Designing a minibinder against nuclear transport factor 2B

The starting design is a 66-residue minibinder that rests its second and third helices against strands and loops of nuclear transport factor 2B from flowering plants. Every structure and binding effect described here is computed, not measured.

Target sequence: MSQMDPDAVSKAFVEHYYSTFDTNRVGLAGLYQEASMLTFEGQKIQGVQSIVAKLTSLPFQQCKHHISTVDCQPSGPASGMLVFVSGNLQLAGEEHALKFSQMFHLMPTPQGSFYVFNDIFRLNYA

Starting binder: GPSVFELMKAEFPEFSDRLLRRIIDRFVHEEYGLRPEELTEAEVEEAARGVASKLRQMKALGAPLN

Folding the sequences together gives this model.
Amino acid sequence: MSQMDPDAVSKAFVEHYYSTFDTNRVGLAGLYQEASMLTFEGQKIQGVQSIVAKLTSLPFQQCKHHISTVDCQPSGPASGMLVFVSGNLQLAGEEHALKFSQMFHLMPTPQGSFYVFNDIFRLNYA
Amino acid sequence: GPSVFELMKAEFPEFSDRLLRRIIDRFVHEEYGLRPEELTEAEVEEAARGVASKLRQMKALGAPLN
């Protein structure tokens, strides 16, 4: 597969992920696989269907992720990539945003793209 | 008048006292540069609205309440 700049790949992924989250959470299904795991505020969820069901069931319609930092590094010999995001999440109708951190462990697909193998989301409230 | 803590405990009794105090302390420090006991009455009302906004959103996102 072609060589790609990890920072450019990670930035593009982050932009796509949160744009999709903020506009059409069902569309996130294409980024996960059956082996994928999400830990969301401590709740562990595995598999595309369960992960998307969790994200679409959150009791709000509109939100906006504002990204402050994105870091990335290789996750080991399997061509995986760790992406660490910090930022603010604003739910529609609220004056104040919540700080959050999210870690993505991206793994390559046979088509030369990436999918989310592991995903950890944590609000930073204390 | 009531403190920010008293207002938040009354509206959000499901949050533990420890978590409420941590959230309030951080919010007041970040927004005012003060400790909660240093706020004026008007600032208490303003801070309470801001903290309530954060607590509602934490509940919506399934944050642990303890």

On the binder's helix 3, Leu61 sits in a hydrophobic pocket formed by target Phe40, Phe60, Leu89 and Leu123, and Met58 lies against target Leu98 and Tyr125. Binder Ser53, Lys54, Arg56 and Gln57 make polar contacts around target Glu94 and His96. Helix 2 covers target His96, Tyr125 and Ala126, and its Glu30 forms a salt bridge with target Lys99. This design is the first reference, the best so far, on which each variant is built and judged. Residues belong to the binder unless assigned to the target.

The variant Ser53Gly, Gln57Leu and Leu61Met is predicted to be strongly affinity-reducing. Gly53 loses serine's hydrogen bonds to target Glu94 and His96. Leu57 keeps glutamine's packing partners, but its side chain cannot bond to the backbone of target Leu91 and His96. Met61 stays in the pocket, so the lost polar contacts are a plausible cause.

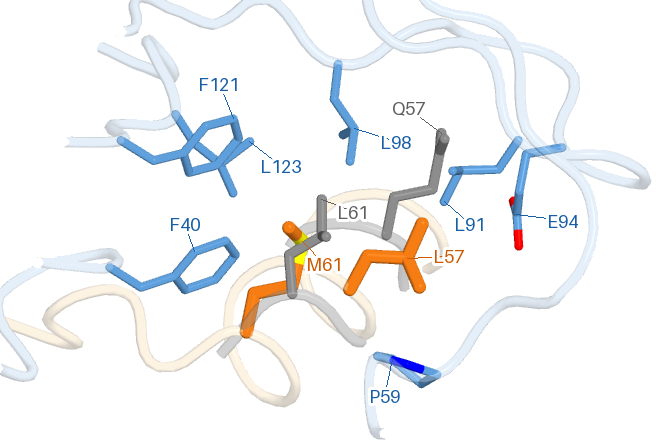
Leu61Met and Gln57Leu near target Phe40, Leu91 and Glu94, with old side chains gray, new ones orange and target residues blue. Each close-up shows one of several predicted models, with close polar atoms joined by dashes; the discussion ignores those that don't recur across predictions.

Should Lys54Arg, Arg56Ala and Leu61Val be made, recognition of the target is expected to deteriorate sharply. No reliable pose emerges. Alanine cannot keep the salt bridge from Arg56 to target Glu94, and valine probably reaches less deeply into the pocket.

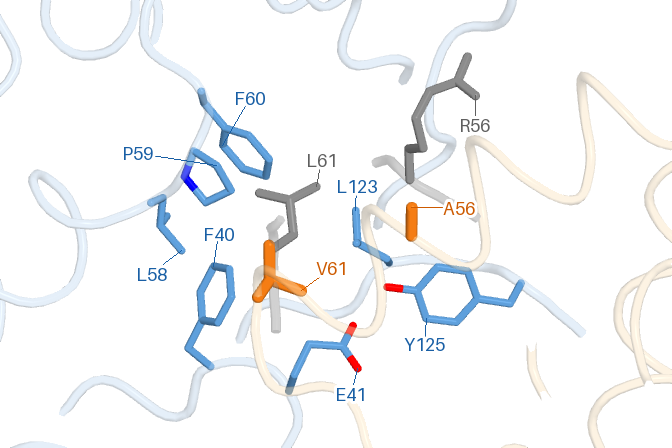
Leu61Val and Arg56Ala, shown with target Phe40, Phe60 and Leu123.

There is reason to expect that Ala60Tyr, Gly62Tyr and Pro64Glu make binding weaker. All three original residues only graze the target. Tyr60 now leans on target Pro59 and Leu91, Tyr62 hydrogen-bonds to target Glu41 and Tyr125, and Glu64 makes no lasting contact. The added contacts do not explain the loss; perhaps the binder's loop needs glycine and proline for its shape.

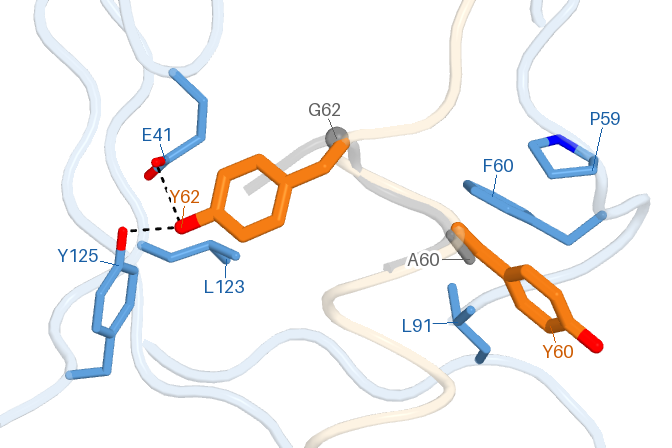
Ala60Tyr and Gly62Tyr near target Glu41, Pro59, Leu91 and Tyr125.

The Gly50Asn variant is modelled as a weaker binder than the reference. Like glycine, asparagine hardly meets the target, but Ser53 stops packing against target His96 and Lys54 loses its bond to the backbone of target Ala97. The cost seems to come through these neighbours.

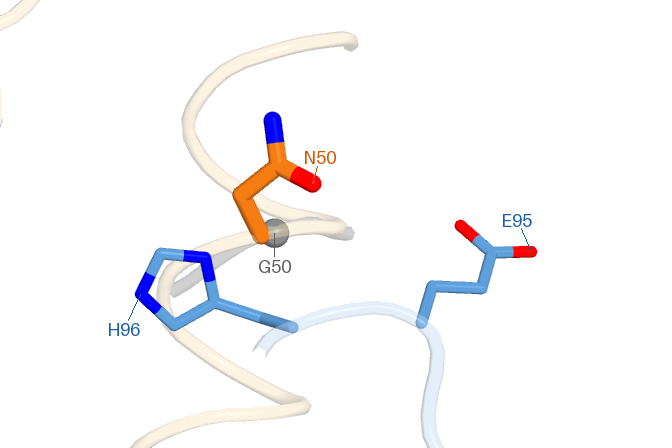
Gly50Asn beside target Glu95 and His96.

Together, Lys54Arg, Arg56Met and Leu61Phe are predicted to reduce affinity greatly. Phe61 touches more of the pocket, including target Leu58 and Phe121, but positions 54 and 56 largely let go of the target loop, and Ser53 and Gln57 each lose a bond to the target backbone. A fuller pocket apparently does not make up for this.

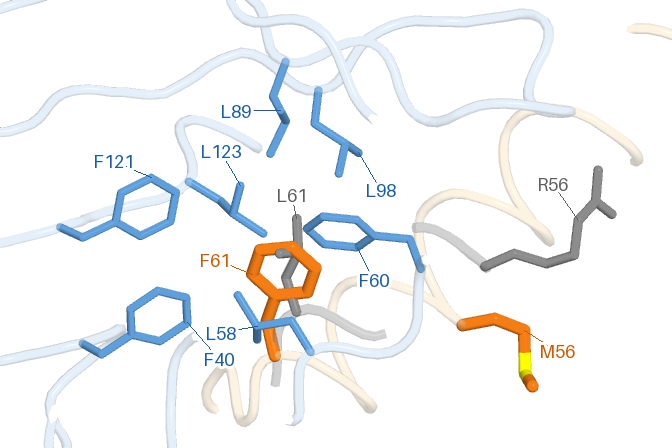
Leu61Phe and Arg56Met, shown with target Phe40, Phe60 and Phe121.

With Arg26Met, Lys54Arg and Gln57Asp, predicted recognition deteriorates severely. The binder cannot be placed with confidence. Aspartate may be too short to replace glutamine's bonds to the target backbone, and would bring negative charge near target Glu94, though no single swap can be blamed.

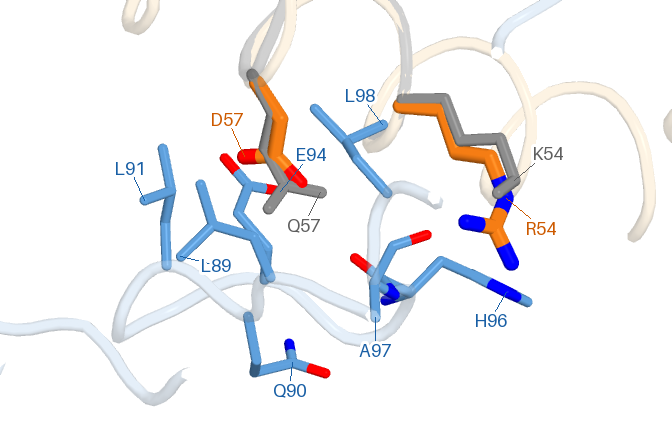
Gln57Asp and Lys54Arg laid onto the earlier design's pose, near target Leu91, Glu94 and His96.

We can expect Glu46Lys, Gly50Asp and Leu65Pro to make binding stronger. Pro65 rests on target Tyr125, where leucine had no stable contact. Asp50 packs against target His96 despite the like charge of target Glu95, which Lys46 just reaches and may offset. Gln57 gains a hydrogen bond to target Glu94, while Ser53 releases target His96. The credit cannot be divided, and all three swaps enter the new reference.

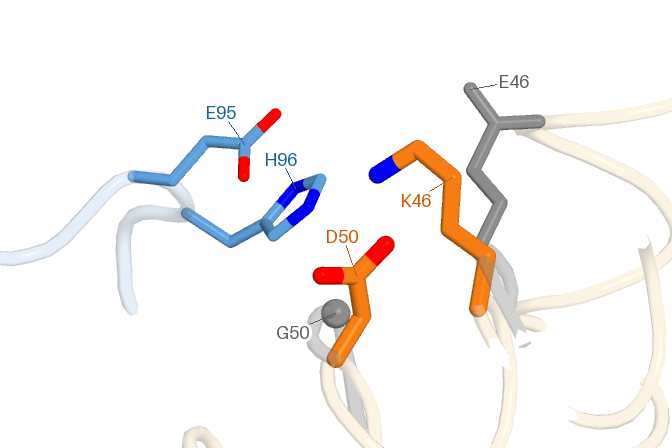
Gly50Asp and Glu46Lys beside target Glu95 and His96.

The Arg26Gln variant is about the same as the reference in predicted binding. Glutamine removes a positive charge near target Lys99 and still touches target Ala126, but gives up a hydrogen bond to that residue's backbone. The effects may cancel, and Arg26 stays.

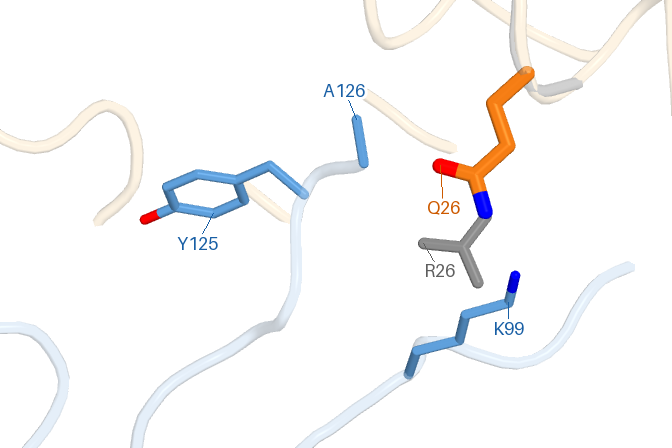
Arg26Gln near target Lys99, Tyr125 and Ala126.

Pro2Arg is predicted to be essentially affinity-neutral. Neither residue holds a contact with the target, which fits the result despite some contacts gained elsewhere. The swap is not kept.

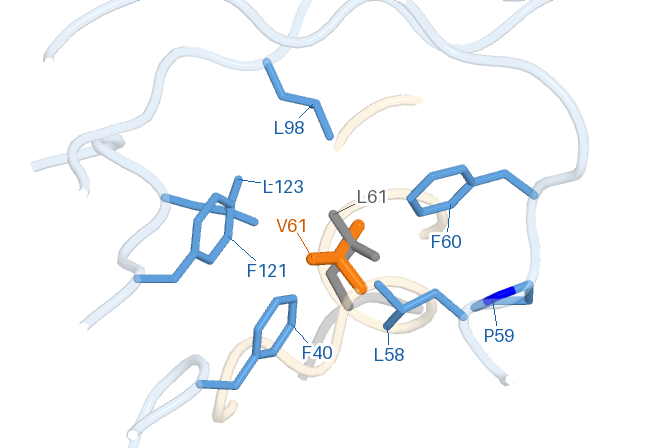
Pro2Arg, with no target residue close enough to draw.

Should Leu61Val be made alone, recognition is expected to deteriorate sharply. Leucine touches target Leu58, Phe60 and Leu123 in the reference, whereas valine yields no dependable pose. Valine is just one carbon smaller, suggesting that leucine's reach into this pocket anchors the binder.

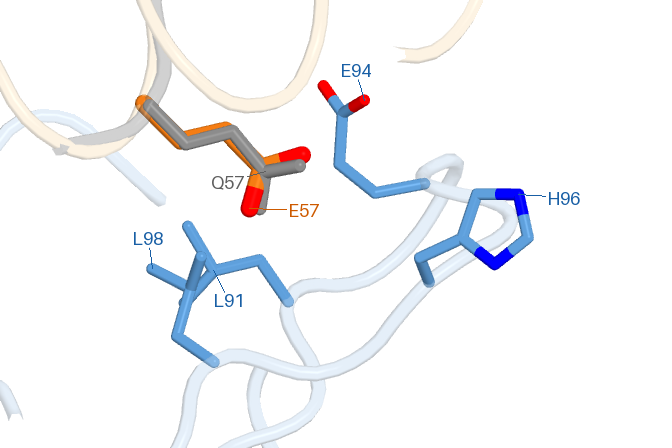
Leu61Val among target Leu58, Phe60 and Leu123.

There is reason to expect that Ile23Val, Phe27His and Gln57Glu make binding much weaker. The pose becomes uncertain. The first two swaps alter side chains lying on target Tyr125 and His96, and the third turns a hydrogen-bond partner of target Glu94 into an acid that could repel it.

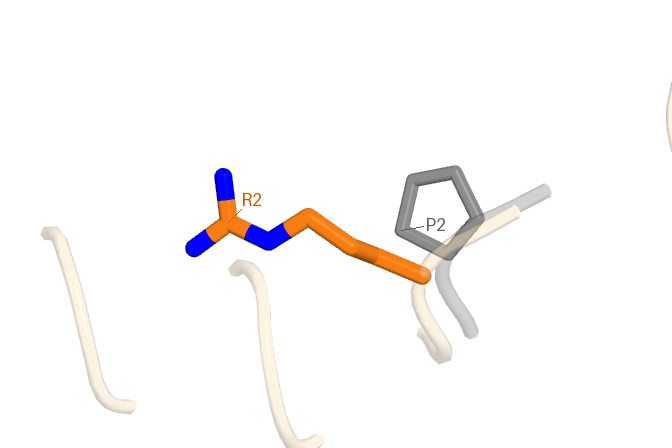
Gln57Glu near target Leu91, Glu94 and Leu98.

The Pro65Phe variant is computed to bind more weakly than the reference. Phenylalanine fails to keep proline's contact with target Tyr125, although Pro64 now touches that ring. Since leucine also made no lasting contact here, proline's rigidity may matter more than hydrophobic bulk.

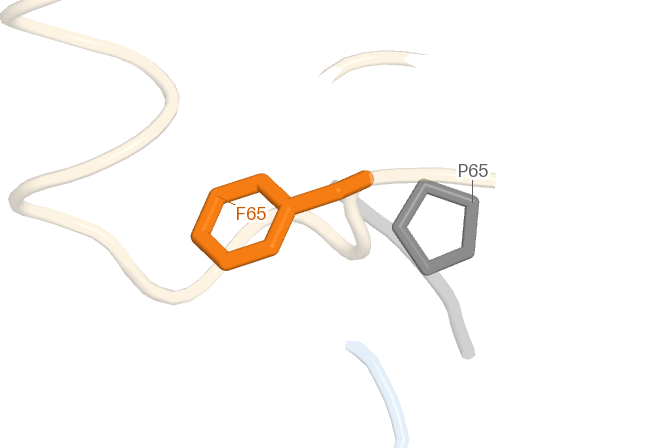
Pro65Phe, with the old binder laid onto the new pose and no target residue close enough to draw.

The combination Arg22Val, Lys54Ser and Ala60Trp is predicted to be strongly affinity-reducing. It has no trustworthy pose to inspect. Serine may forfeit lysine's packing against target Leu98, and tryptophan may crowd target Pro59, which alanine only brushes.

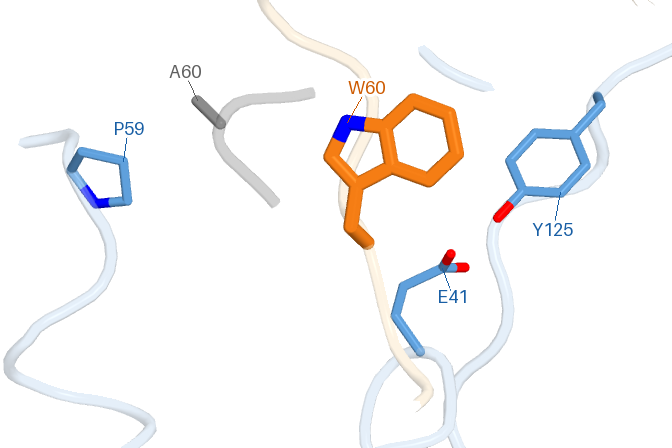
Ala60Trp laid onto the earlier design's pose, near target Glu41, Pro59 and Tyr125.

If Leu61Ile is made, modelled recognition deteriorates. Isoleucine keeps target Phe60 and Leu123 and trades target Leu58 for Phe40. It matches leucine in size but, like valine, branches next to the backbone, so shape or helix preference probably counts as well as volume.

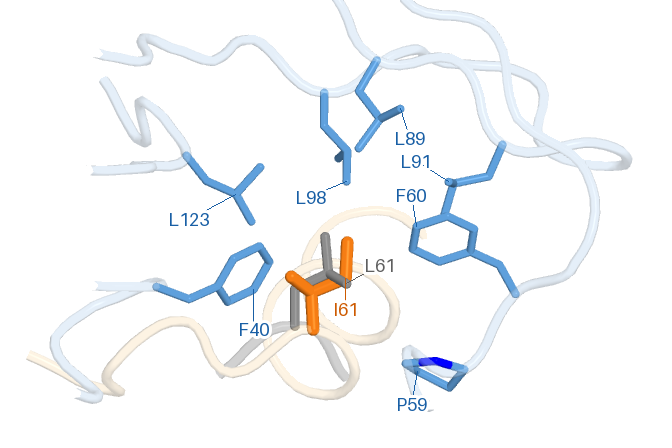
Leu61Ile among target Phe40, Phe60 and Leu123.

Ile23Glu, Arg26Met and Glu30Tyr can be expected to make binding far weaker. Tyr30 loses the salt bridge to target Lys99, and Met26 keeps only its packing against target Ala126. Glu23 scarcely reaches target Tyr125, and binder Leu19 and Pro65 leave it too. Both the broken charge pair and the uncovered ring probably contribute.

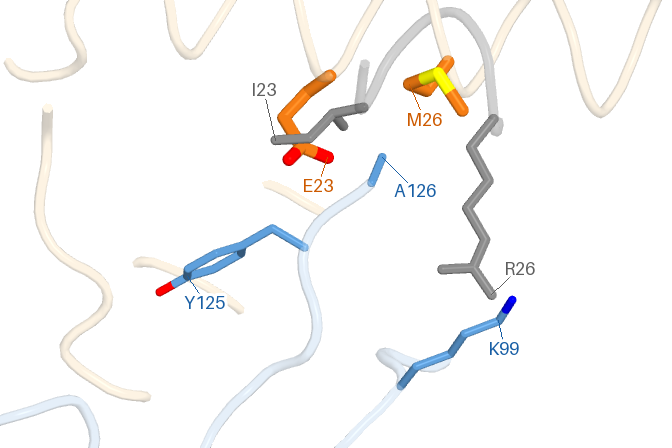
Arg26Met and Ile23Glu near target Lys99, Tyr125 and Ala126.

The Ala60Lys variant is predicted to be a weaker binder than the reference. Lysine packs against target Pro59 and forms a salt bridge with target Glu94, but Gln57 loses its own bond to that glutamate and turns to the backbone of target His96. The new pairing may displace a more useful one, though the contacts do not settle this.

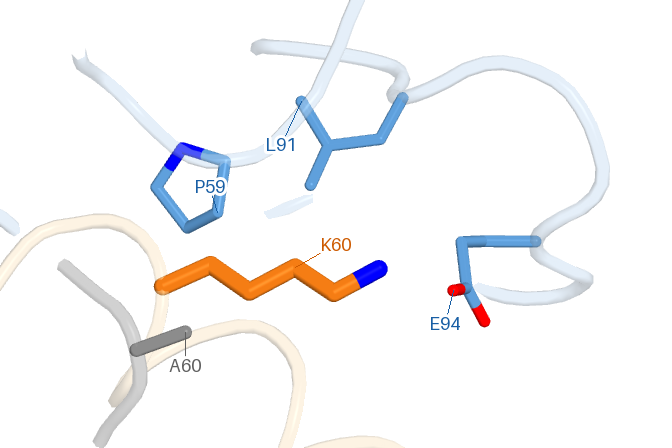
Ala60Lys near target Pro59, Leu91 and Glu94.

The variant Asp17Glu, Lys54Leu and Met58Trp is predicted to be affinity-enhancing. Trp58 keeps methionine's contacts with target Leu123 and Tyr125 and adds target Leu98, while position 54 moves from that leucine to target His96. Lys46 gains a salt bridge with target Glu95, and position 17 remains off the interface. Broader hydrophobic packing is a likely explanation, though no swap is isolated. All three join the reference.

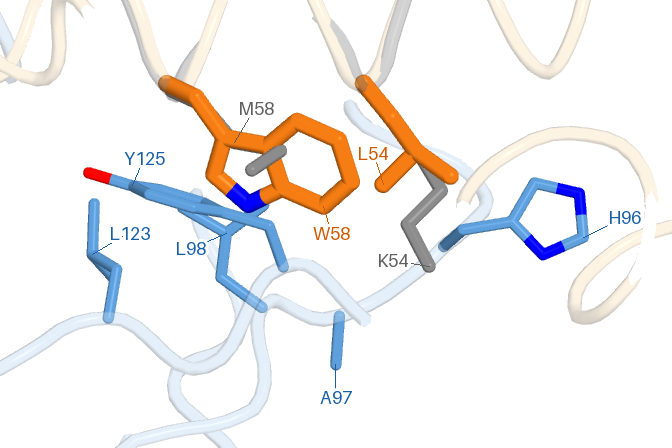
Met58Trp and Lys54Leu near target His96, Leu98, Leu123 and Tyr125.

Should Phe15Trp be made, recognition is expected to improve. Phenylalanine has no persistent contact, whereas the larger indole reaches target Tyr125. As the only swap, it earns the credit, probably through that added packing, and it is kept.

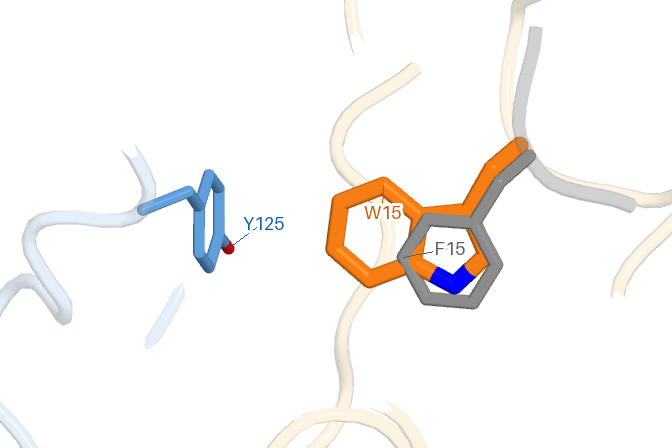
Phe15Trp beside target Tyr125.

This last variant is the best overall, with a confidently modelled interface and far better predicted binding than the start. It carries Phe15Trp, Asp17Glu, Glu46Lys, Gly50Asp, Lys54Leu, Met58Trp and Leu65Pro.

Final binder: GPSVFELMKAEFPEWSERLLRRIIDRFVHEEYGLRPEELTEAEVEKAARDVASLLRQWKALGAPPN

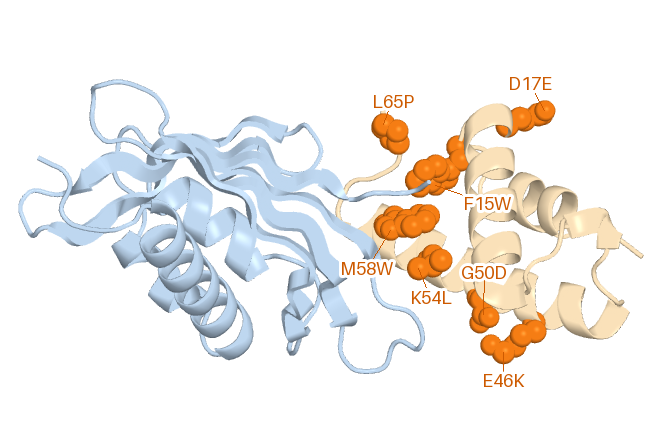
The whole final complex, with the target pale blue, the binder pale orange and side chains that differ from the start as orange spheres.

For this target, the predictions favor a closely fitted hydrophobic centre. Binder position 61 is best served by leucine, in the pocket at target Phe60 and Leu123. Around target Tyr125, they favor tryptophan at 15 and proline at 65, both supported by single swaps. Isoleucine at 23, tryptophan at 58 and leucine at 54 extend the packing, with support only from combined swaps.

At the rim, the favored designs keep Ser53 and Gln57 as hydrogen-bond partners for target Glu94, Asp50 against target His96, and complementary charges: Glu30 for target Lys99 and Lys46 for target Glu95. Position 60 does best as a small alanine, while position 26 tolerates glutamine. The predictions discourage valine or isoleucine at 61, combinations that put an acid at 23 or 57, and bulky additions that gain contacts at the expense of existing hydrogen bonds.